Target, a dinitrogenase iron-molybdenum cofactor biosynthesis domain-containing protein from Arcobacteraceae: MIAIPVKTDKEDTAVSTLFGKAKYFALIDNNKINIVKNEQSGGKAVVKWLKNQNVDTLITSHIGERPFTLLSDLNIKAYFAGNKRVELKEILLKYADGELAILDDYTFQTLIKEDKEHTKRCSTKK

Starting design, a 72-residue minibinder: GQEDEEEQQFRRIIRIIIQLLLRSRDRRERERFIRRIRRIARRNRRFRRFIRRAIRILRRRFRRRRRRRRQQ

In silico complex, binder last:
Amino acid sequence: MIAIPVKTDKEDTAVSTLFGKAKYFALIDNNKINIVKNEQSGGKAVVKWLKNQNVDTLITSHIGERPFTLLSDLNIKAYFAGNKRVELKEILLKYADGELAILDDYTFQTLIKEDKEHTKRCSTKK
Amino acid sequence: GQEDEEEQQFRRIIRIIIQLLLRSRDRRERERFIRRIRRIARRNRRFRRFIRRAIRILRRRFRRRRRRRRQQ
Repeated sequence: MIAIPVKTDKEDTAVSTLFGKAKYFALIDNNKINIVKNEQSGGKAVVKWLKNQNVDTLITSHIGERPFTLLSDLNIKAYFAGNKRVELKEILLKYADGELAILDDYTFQTLIKEDKEHTKRCSTKK
Repeated sequence: GQEDEEEQQFRRIIRIIIQLLLRSRDRRERERFIRRIRRIARRNRRFRRFIRRAIRILRRRFRRRRRRRRQQ
């Protein structure tokens, strides 16, 4: 089962910029997609919920460090959805075509943590 | 094995995308996805027949719309 945080419950939705506070998750199982409301509080609770749903794959544009560690401990594979707005259909095709980077310790640090720090510093330029 | 599972996952995802595109009225979106799916078929001989069938399904809906416009 694949899980993707999404902005709305509509089929033309986009990948959420949030993980623990994402409003919805798209769950892909067999040939079906089901978009469900996120009722968890925080990223670690979401990861535990994903495991209980038998999710083995997460596609996300953001995740906190503590939830990411738990995700790895529970053997849920994570893929990076990018920094730009992307529709659910598009990210699914990119995943199927092998275009998405795997989130491991190196890519999590580079693509999620370090990208935020560099953007923050650049915004204070005088 | 591993390759069979990856092939099955690819087919499942493409079927979902086809279902979503059939419900969409965005012609430009369908043509964009058809072009990308064709590119995947060029790189992967195992998926050629499956992808040709997928495009045929999408084009059948497209041909029905084209016939209606000509009759007006």

The site centres on a helical stretch of the target bearing Lys89, Glu90, Leu92, Leu93, Tyr95, Ala96 and Asp97. Nearby are the strand residues Ile2, Ile28, Lys32 and Ile33, and the loop residues Glu11, Asn30, Asn31, Glu87 and Glu99. The binder faces this surface with helices 1 and 2.

All structures and binding outcomes here are computed, not measured. Each mutant is built on the current lead, initially the starting design, and compared with it.

## Mutant 1: E29W

Q: Glu29, in binder helix 2, forms a salt bridge with target Lys89 and lies near the like-charged Glu87. Would dropping E29W from the panel mean missing a better binder?

A: No, predicted binding declines sharply. Trp29 packs against target Lys89 and Leu93 and hydrogen-bonds to the Lys89 backbone, but the binder shifts, and its Ile13 and Leu20 lose contacts. The ring is probably too bulky for the original fit.

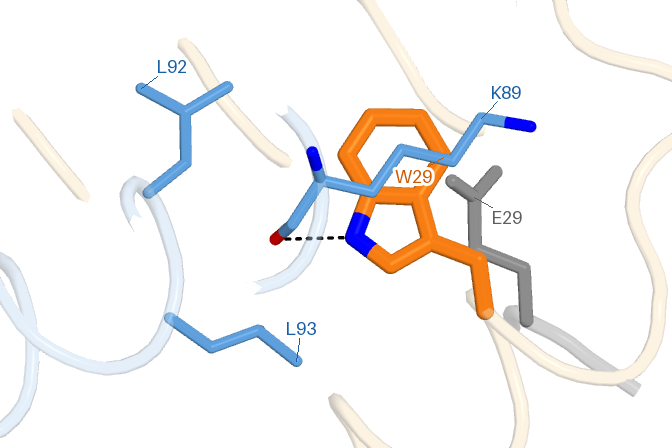
E29W near target Lys89, Leu92 and Leu93, with the old binder laid onto the new pose, the old side chain gray, the new one orange and target residues blue. Here and below, any dashes link polar atoms that lie close in one sampled model; some don't hold up in repeat predictions, and the text doesn't count them.

## Mutant 2: R23Y

Q: Arg23, in binder helix 1, rests against target Glu11 and makes a salt bridge with it. Does R23Y make a better binder?

A: No, a worse one is predicted. Tyr23 still touches Glu11, but a neutral ring cannot pair with its charge, which may explain the decline.

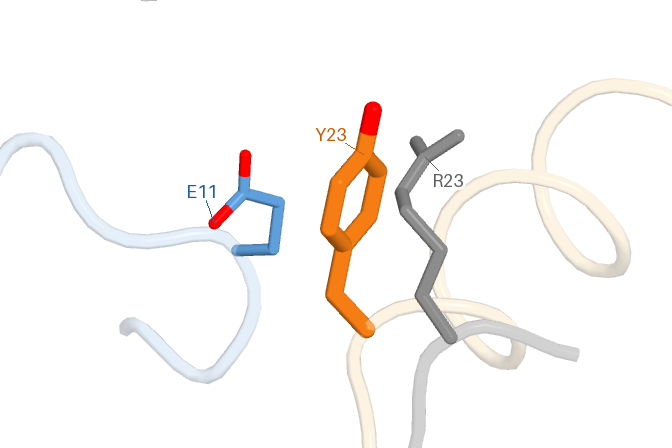
R23Y beside target Glu11.

## Mutant 3: R12N

Q: Arg12, in binder helix 1, lies against target Asn30 and Asn31. What's the verdict on R12N?

A: Favourable: predicted binding improves, and this becomes the current lead. Asn12 keeps the same partners, while binder Gln9 gains a hydrogen bond to target Tyr95. A short, neutral amide may suit this loop, where arginine had no salt bridge.

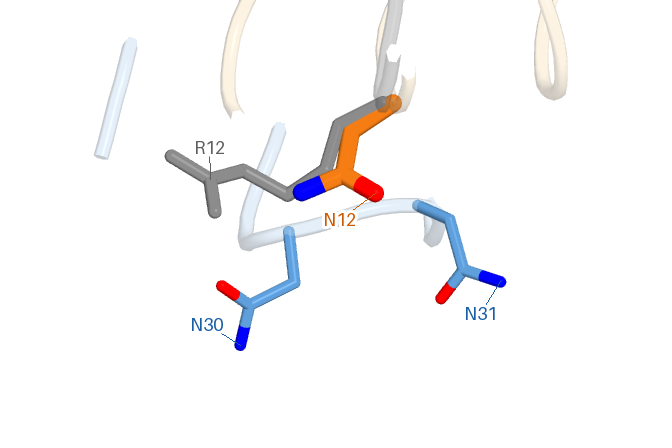
R12N beside target Asn30 and Asn31.

## Mutant 4: F33A

Q: Phe33, in binder helix 2, covers target Lys89, Glu90 and Leu93. Were the binder to carry F33A, how would it fare?

A: Likely far worse than the current lead. Ala33 only grazes Leu93, and binder Ile13, Leu21 and Ile40 each lose some packing. The ring appears to fill a central space and steady the contacts around it.

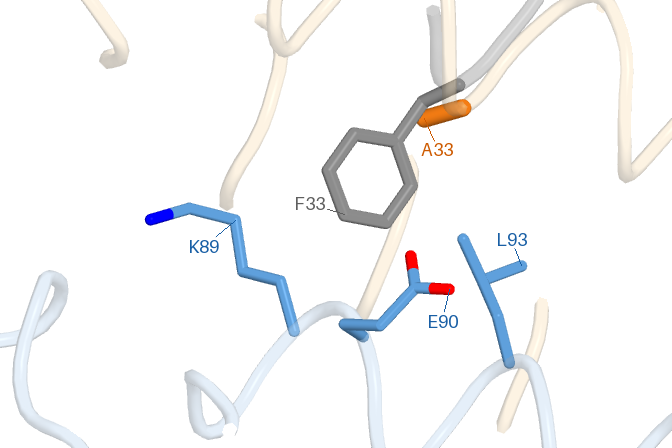
F33A with target Lys89, Glu90 and Leu93.

## Mutant 5: L20Q

Q: Leu20, in binder helix 1, packs against target Glu11 and Lys89. Suppose L20Q were present. Would the binder become poorer?

A: Yes, in the prediction. Gln20 keeps those partners and hydrogen-bonds to Lys89, but packing by binder Asn12, Ile16 and Leu21 thins. Glutamate and lysine have nonpolar stems, which leucine may cover better than an amide does.

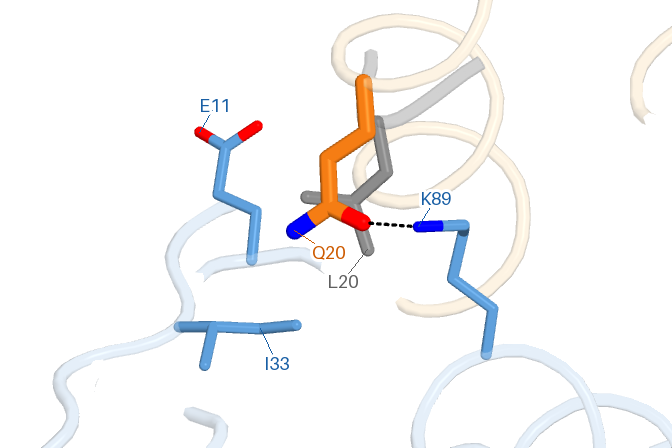
L20Q among target Glu11, Ile33 and Lys89.

## Mutant 6: Q19T

Q: Gln19, in binder helix 1, just brushes target Asn31. Would leaving out Q19T mean missing a better binder?

A: No, it is predicted to bind about the same, so the current lead stays. Thr19 makes no lasting target contact, and glutamine apparently offered little to lose.

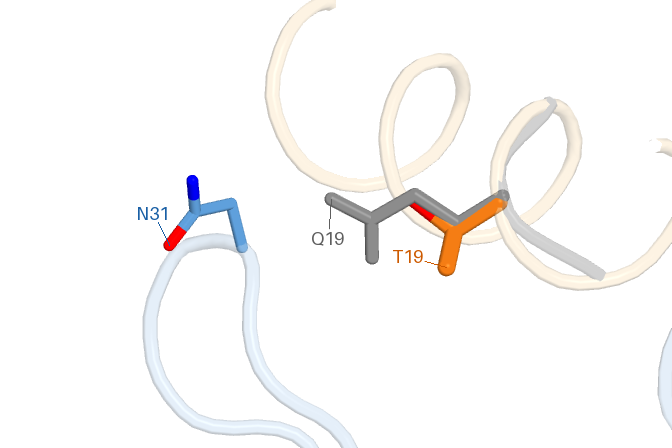
Q19T near target Asn31.

## Mutant 7: A54Q

Q: Ala54, in binder helix 3, has no steady contact with the target. Does A54Q make a better binder?

A: Yes, according to the prediction, and it joins R12N in the current lead. Gln54 also stays clear of the target, so the contacts do not explain the gain.

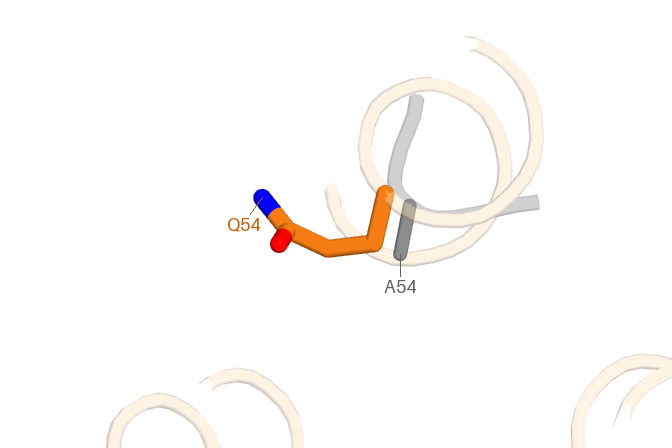
A54Q, with no target residue close enough to draw.

## Mutant 8: F10V, I16Q, L20R

Q: In binder helix 1, Phe10 touches target Ala96, Ile16 touches target Ile28, Asn31 and Ile33, and Leu20 touches target Glu11 and Lys89. What's the verdict on F10V, I16Q and L20R together?

A: Unfavourable, with weaker predicted binding. Val10 keeps Ala96. Gln16 hydrogen-bonds to the target backbone from Asn30 to Lys32 but leaves Ile28. Arg20 leaves Lys89, bonds to the Ile33 backbone and takes over the Glu11 salt bridge from binder Arg23. The polar gains may not repay the lost packing, though this mutant cannot single out a cause.

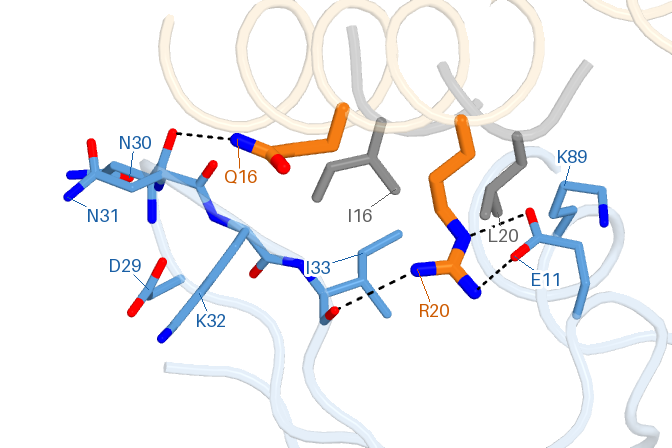
I16Q and L20R with target Glu11, Asn30, Asn31, Lys32, Ile33 and Lys89.

## Mutant 9: F33S

Q: Binder Phe33 spans target Lys89, Glu90 and Leu93. How would the binder fare with F33S?

A: Likely far worse than the current lead. Ser33 scarcely reaches Leu93, and binder Ile13 and Ile40 again lose packing. Small side chains, polar or not, seem unable to replace the ring.

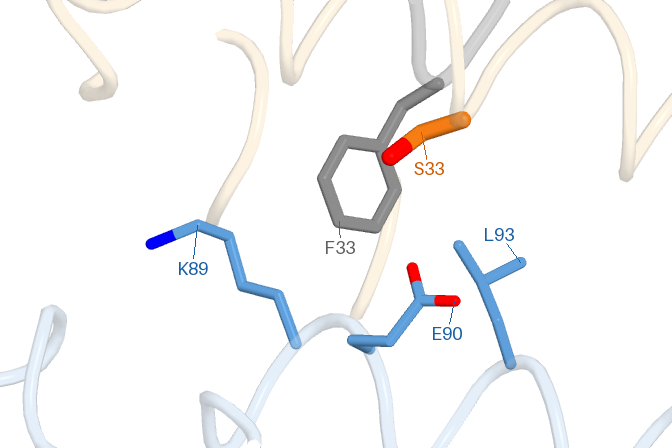
F33S with target Lys89, Glu90 and Leu93.

## Mutant 10: L20R

Q: Binder Leu20 sits against target Glu11 and Lys89. Suppose L20R were present alone. Would the binder become poorer?

A: Yes, weaker binding is predicted. Arg20 keeps both partners, reaches target Ile33, and adds a salt bridge and a backbone hydrogen bond with Glu11. As with glutamine, polar bonds apparently do not make up for replacing a compact hydrophobic group. This substitution could account for mutant 8's decline.

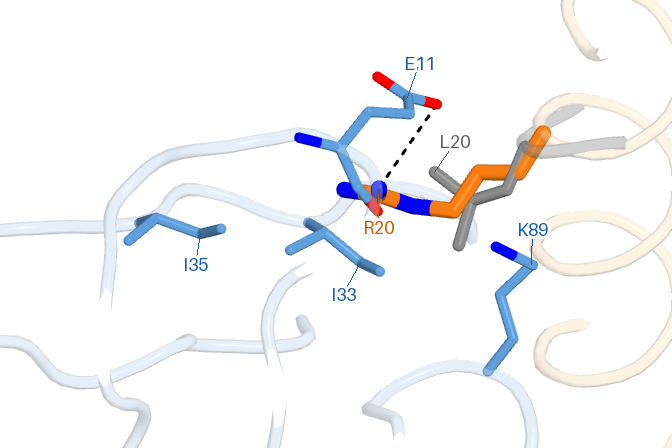
L20R among target Glu11, Ile33, Ile35 and Lys89.

## Mutant 11: R32N

Q: Arg32, in binder helix 2, grazes target Glu90. Would dropping R32N mean missing a better binder?

A: No, predicted binding is about the same, and it is not carried forward. Asn32 has no lasting target contact, and binder Gln9, Ile37 and Ile40 lose some packing. The arginine seems to contribute little in this design.

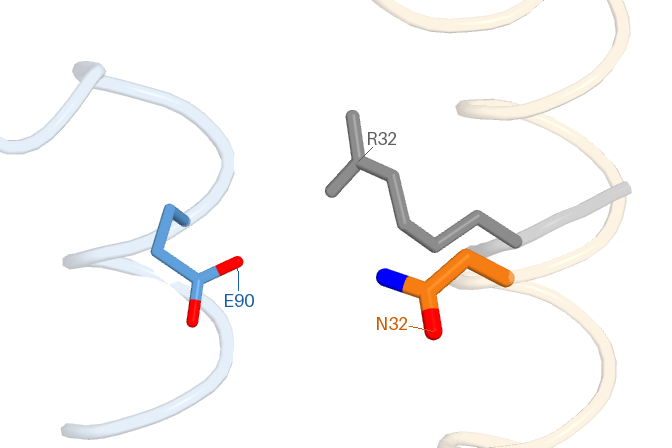
R32N near target Glu90.

## Mutant 12: E29A, R36K, N44H

Q: Binder Glu29 pairs with target Lys89. Arg36, also in helix 2, pairs with target Glu90 and packs on Leu93, while the binder's loop residue Asn44 brushes target Asp97. Do E29A, R36K and N44H make a better binder?

A: No, the prediction is much the same, so the current lead stays. Ala29 loses contact, Lys36 keeps only the Glu90 salt bridge, and His44 hydrogen-bonds to Asp97. Binder Arg23 also loses its salt bridge. Either the lost bridges are dispensable here, or gains and losses cancel.

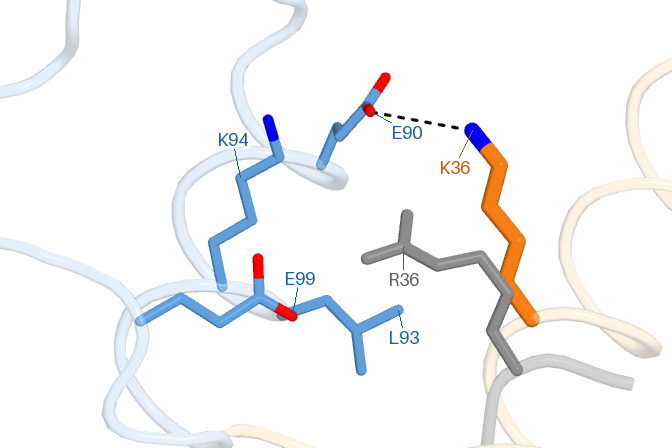
R36K with target Glu90, Leu93, Lys94 and Glu99.

## Mutant 13: I13L, R23A, E29L

Q: Ile13, in binder helix 1, nestles against target Leu92, Tyr95 and Ala96. Binder Arg23 and Glu29 pair with target Glu11 and Lys89, respectively. What's the verdict on I13L, R23A and E29L?

A: Unfavourable: predicted binding weakens. Leu13 misses Leu92, Ala23 and Leu29 touch their partners without salt bridges, and binder Gln9 loses target Tyr95. Poorer shape fit, lost charge pairs or both could be responsible.

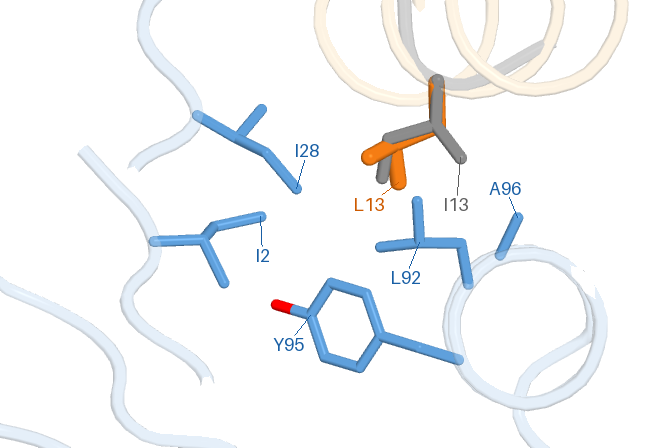
I13L among target Ile2, Ile28, Leu92, Tyr95 and Ala96.

## Mutant 14: F10E, L21V, I40F

Q: In binder helix 1, Phe10 packs on target Ala96 and Leu21 on target Lys89. In helix 2, Ile40 meets target Leu93 and Asp97. How would the binder fare with F10E, L21V and I40F?

A: Likely far worse than the current lead. Glu10 loses contact and Val21 hardly reaches Lys89. Phe40 extends onto target Ala96, while binder Ile13 loses that residue and Gln9 loses target Tyr95. Disrupted packing around Ala96 is a plausible cause, but no substitution is isolated.

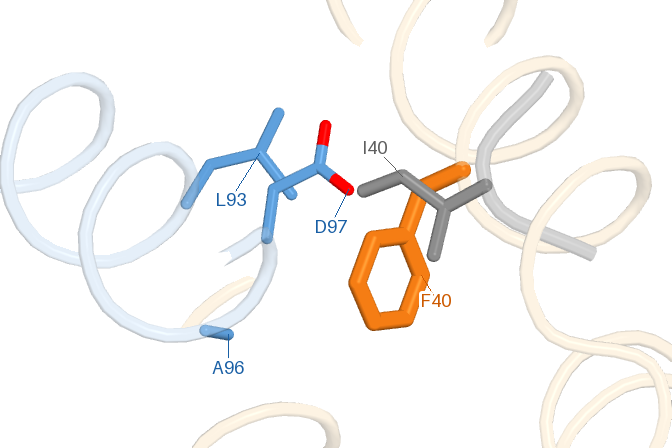
I40F with target Leu93, Ala96 and Asp97.

## Mutant 15: N44K

Q: Asn44, in the loop after binder helix 2, lightly touches target Asp97. Suppose N44K were present. Would the binder become poorer?

A: No, it is predicted to be about as good, and the current lead is unchanged. Lys44 hydrogen-bonds to the backbone of target Ala96. At the rim, where water competes, such a bond may be worth little.

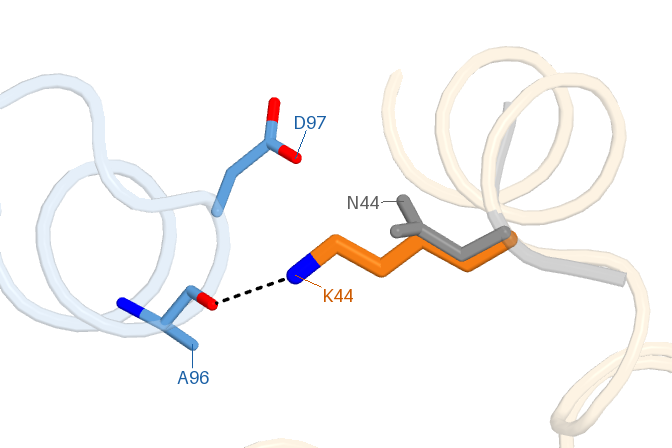
N44K near target Ala96 and Asp97.

## Mutant 16: I13R, E29M, R43K

Q: Binder Ile13 packs against target Leu92, Tyr95 and Ala96. In binder helix 2, Glu29 pairs with target Lys89 and Arg43 with target Asp97. Would skipping I13R, E29M and R43K mean missing a better binder?

A: No, predicted binding falls steeply. The mutant cannot be placed reliably on the target, so its contacts are unknown. Putting a long, charged arginine into a hydrophobic patch is a likely problem, though the other substitutions may contribute.

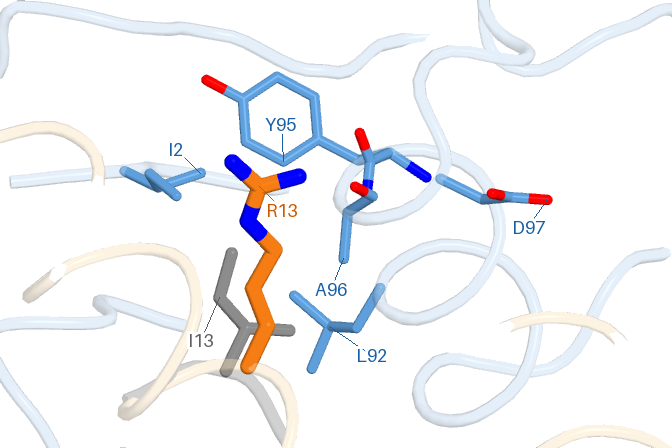
I13R near target Ile2, Leu92, Tyr95, Ala96 and Asp97, with the mutant laid onto the earlier design's pose.

## Mutant 17: E29D

Q: Binder Glu29 packs and pairs with target Lys89, close to target Glu87. Does E29D make a better binder?

A: No, predicted binding is about level, so glutamate stays. Asp29 keeps the salt bridge and the nearby like charge but no longer packs on Lys89. Together with the alanine in mutant 12, this suggests that the position tolerates small side chains.

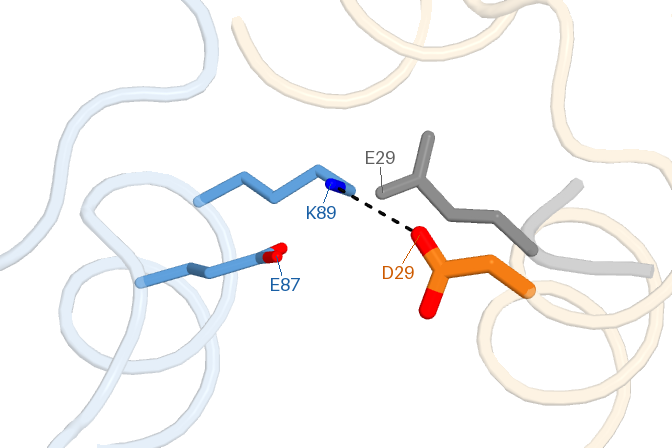
E29D with target Glu87 and Lys89.

## Mutant 18: I17V, Q19R, R36T

Q: In binder helix 1, Ile17 packs on target Leu92 and Leu93, while Gln19 has no steady contact. In helix 2, Arg36 touches Leu93 and pairs with target Glu90. What's the verdict on I17V, Q19R and R36T?

A: Favourable: predicted binding improves, and all three enter the current lead. Val17 adds target Lys89 to its partners, Arg19 hydrogen-bonds to the backbone of target Asn31, and Thr36 keeps Leu93 but gives up Glu90. Binder Arg32, Arg43 and Asn44 gain polar bonds to target Glu87, Glu99 and Asp97, respectively. Smaller side chains may let the helices settle closer, but the credit belongs to the set.

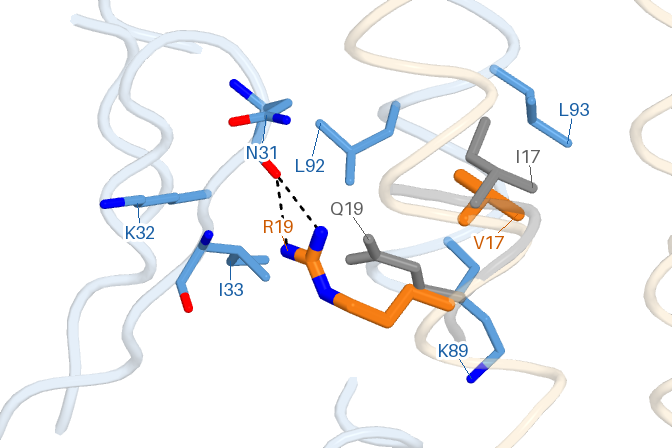
I17V and Q19R with target Asn31, Lys32, Ile33, Lys89, Leu92 and Leu93.

## The final design

The best design overall carries R12N, I17V, Q19R, R36T and A54Q. It is predicted to bind far better than the starting design, with a confidently modelled interface.

Final sequence: GQEDEEEQQFRNIIRIVIRLLLRSRDRRERERFIRTIRRIARRNRRFRRFIRRQIRILRRRFRRRRRRRRQQ

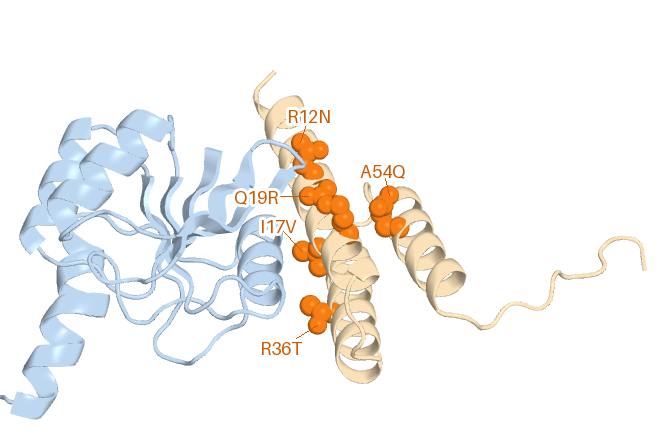
The whole final complex, with the target pale blue, the binder pale orange and side chains that differ from the start as orange spheres.

## What this target wants

The predictions favor a hydrophobic centre over the target's Leu92, Leu93, Tyr95, Ala96 and the stem of Lys89. The clearest preferences are for the binder's large Phe33 and nonpolar Leu20. Binder Phe10, Ile13, Ile16, Val17, Leu21 and Ile40 extend the packing, though these positions were changed only in combinations.

Around that centre, the predictions favor binder Asn12 beside target Asn30 and Asn31, and Arg23 facing target Glu11. Binder Arg19 and Thr36 are supported only together with Val17, and Gln54 helps for reasons the contacts do not reveal. The binder's Arg32, Arg43 and Asn44 meet the target's acidic rim, although positions 32 and 44 tolerate the substitutions tried.

The predictions argue against a small residue at binder position 33, a polar one at 20, tyrosine at 23, tryptophan at 29 and, less certainly, a charge at 10 or 13. Extra hydrogen bonds and salt bridges do not appear to justify giving up well-fitted hydrophobic side chains.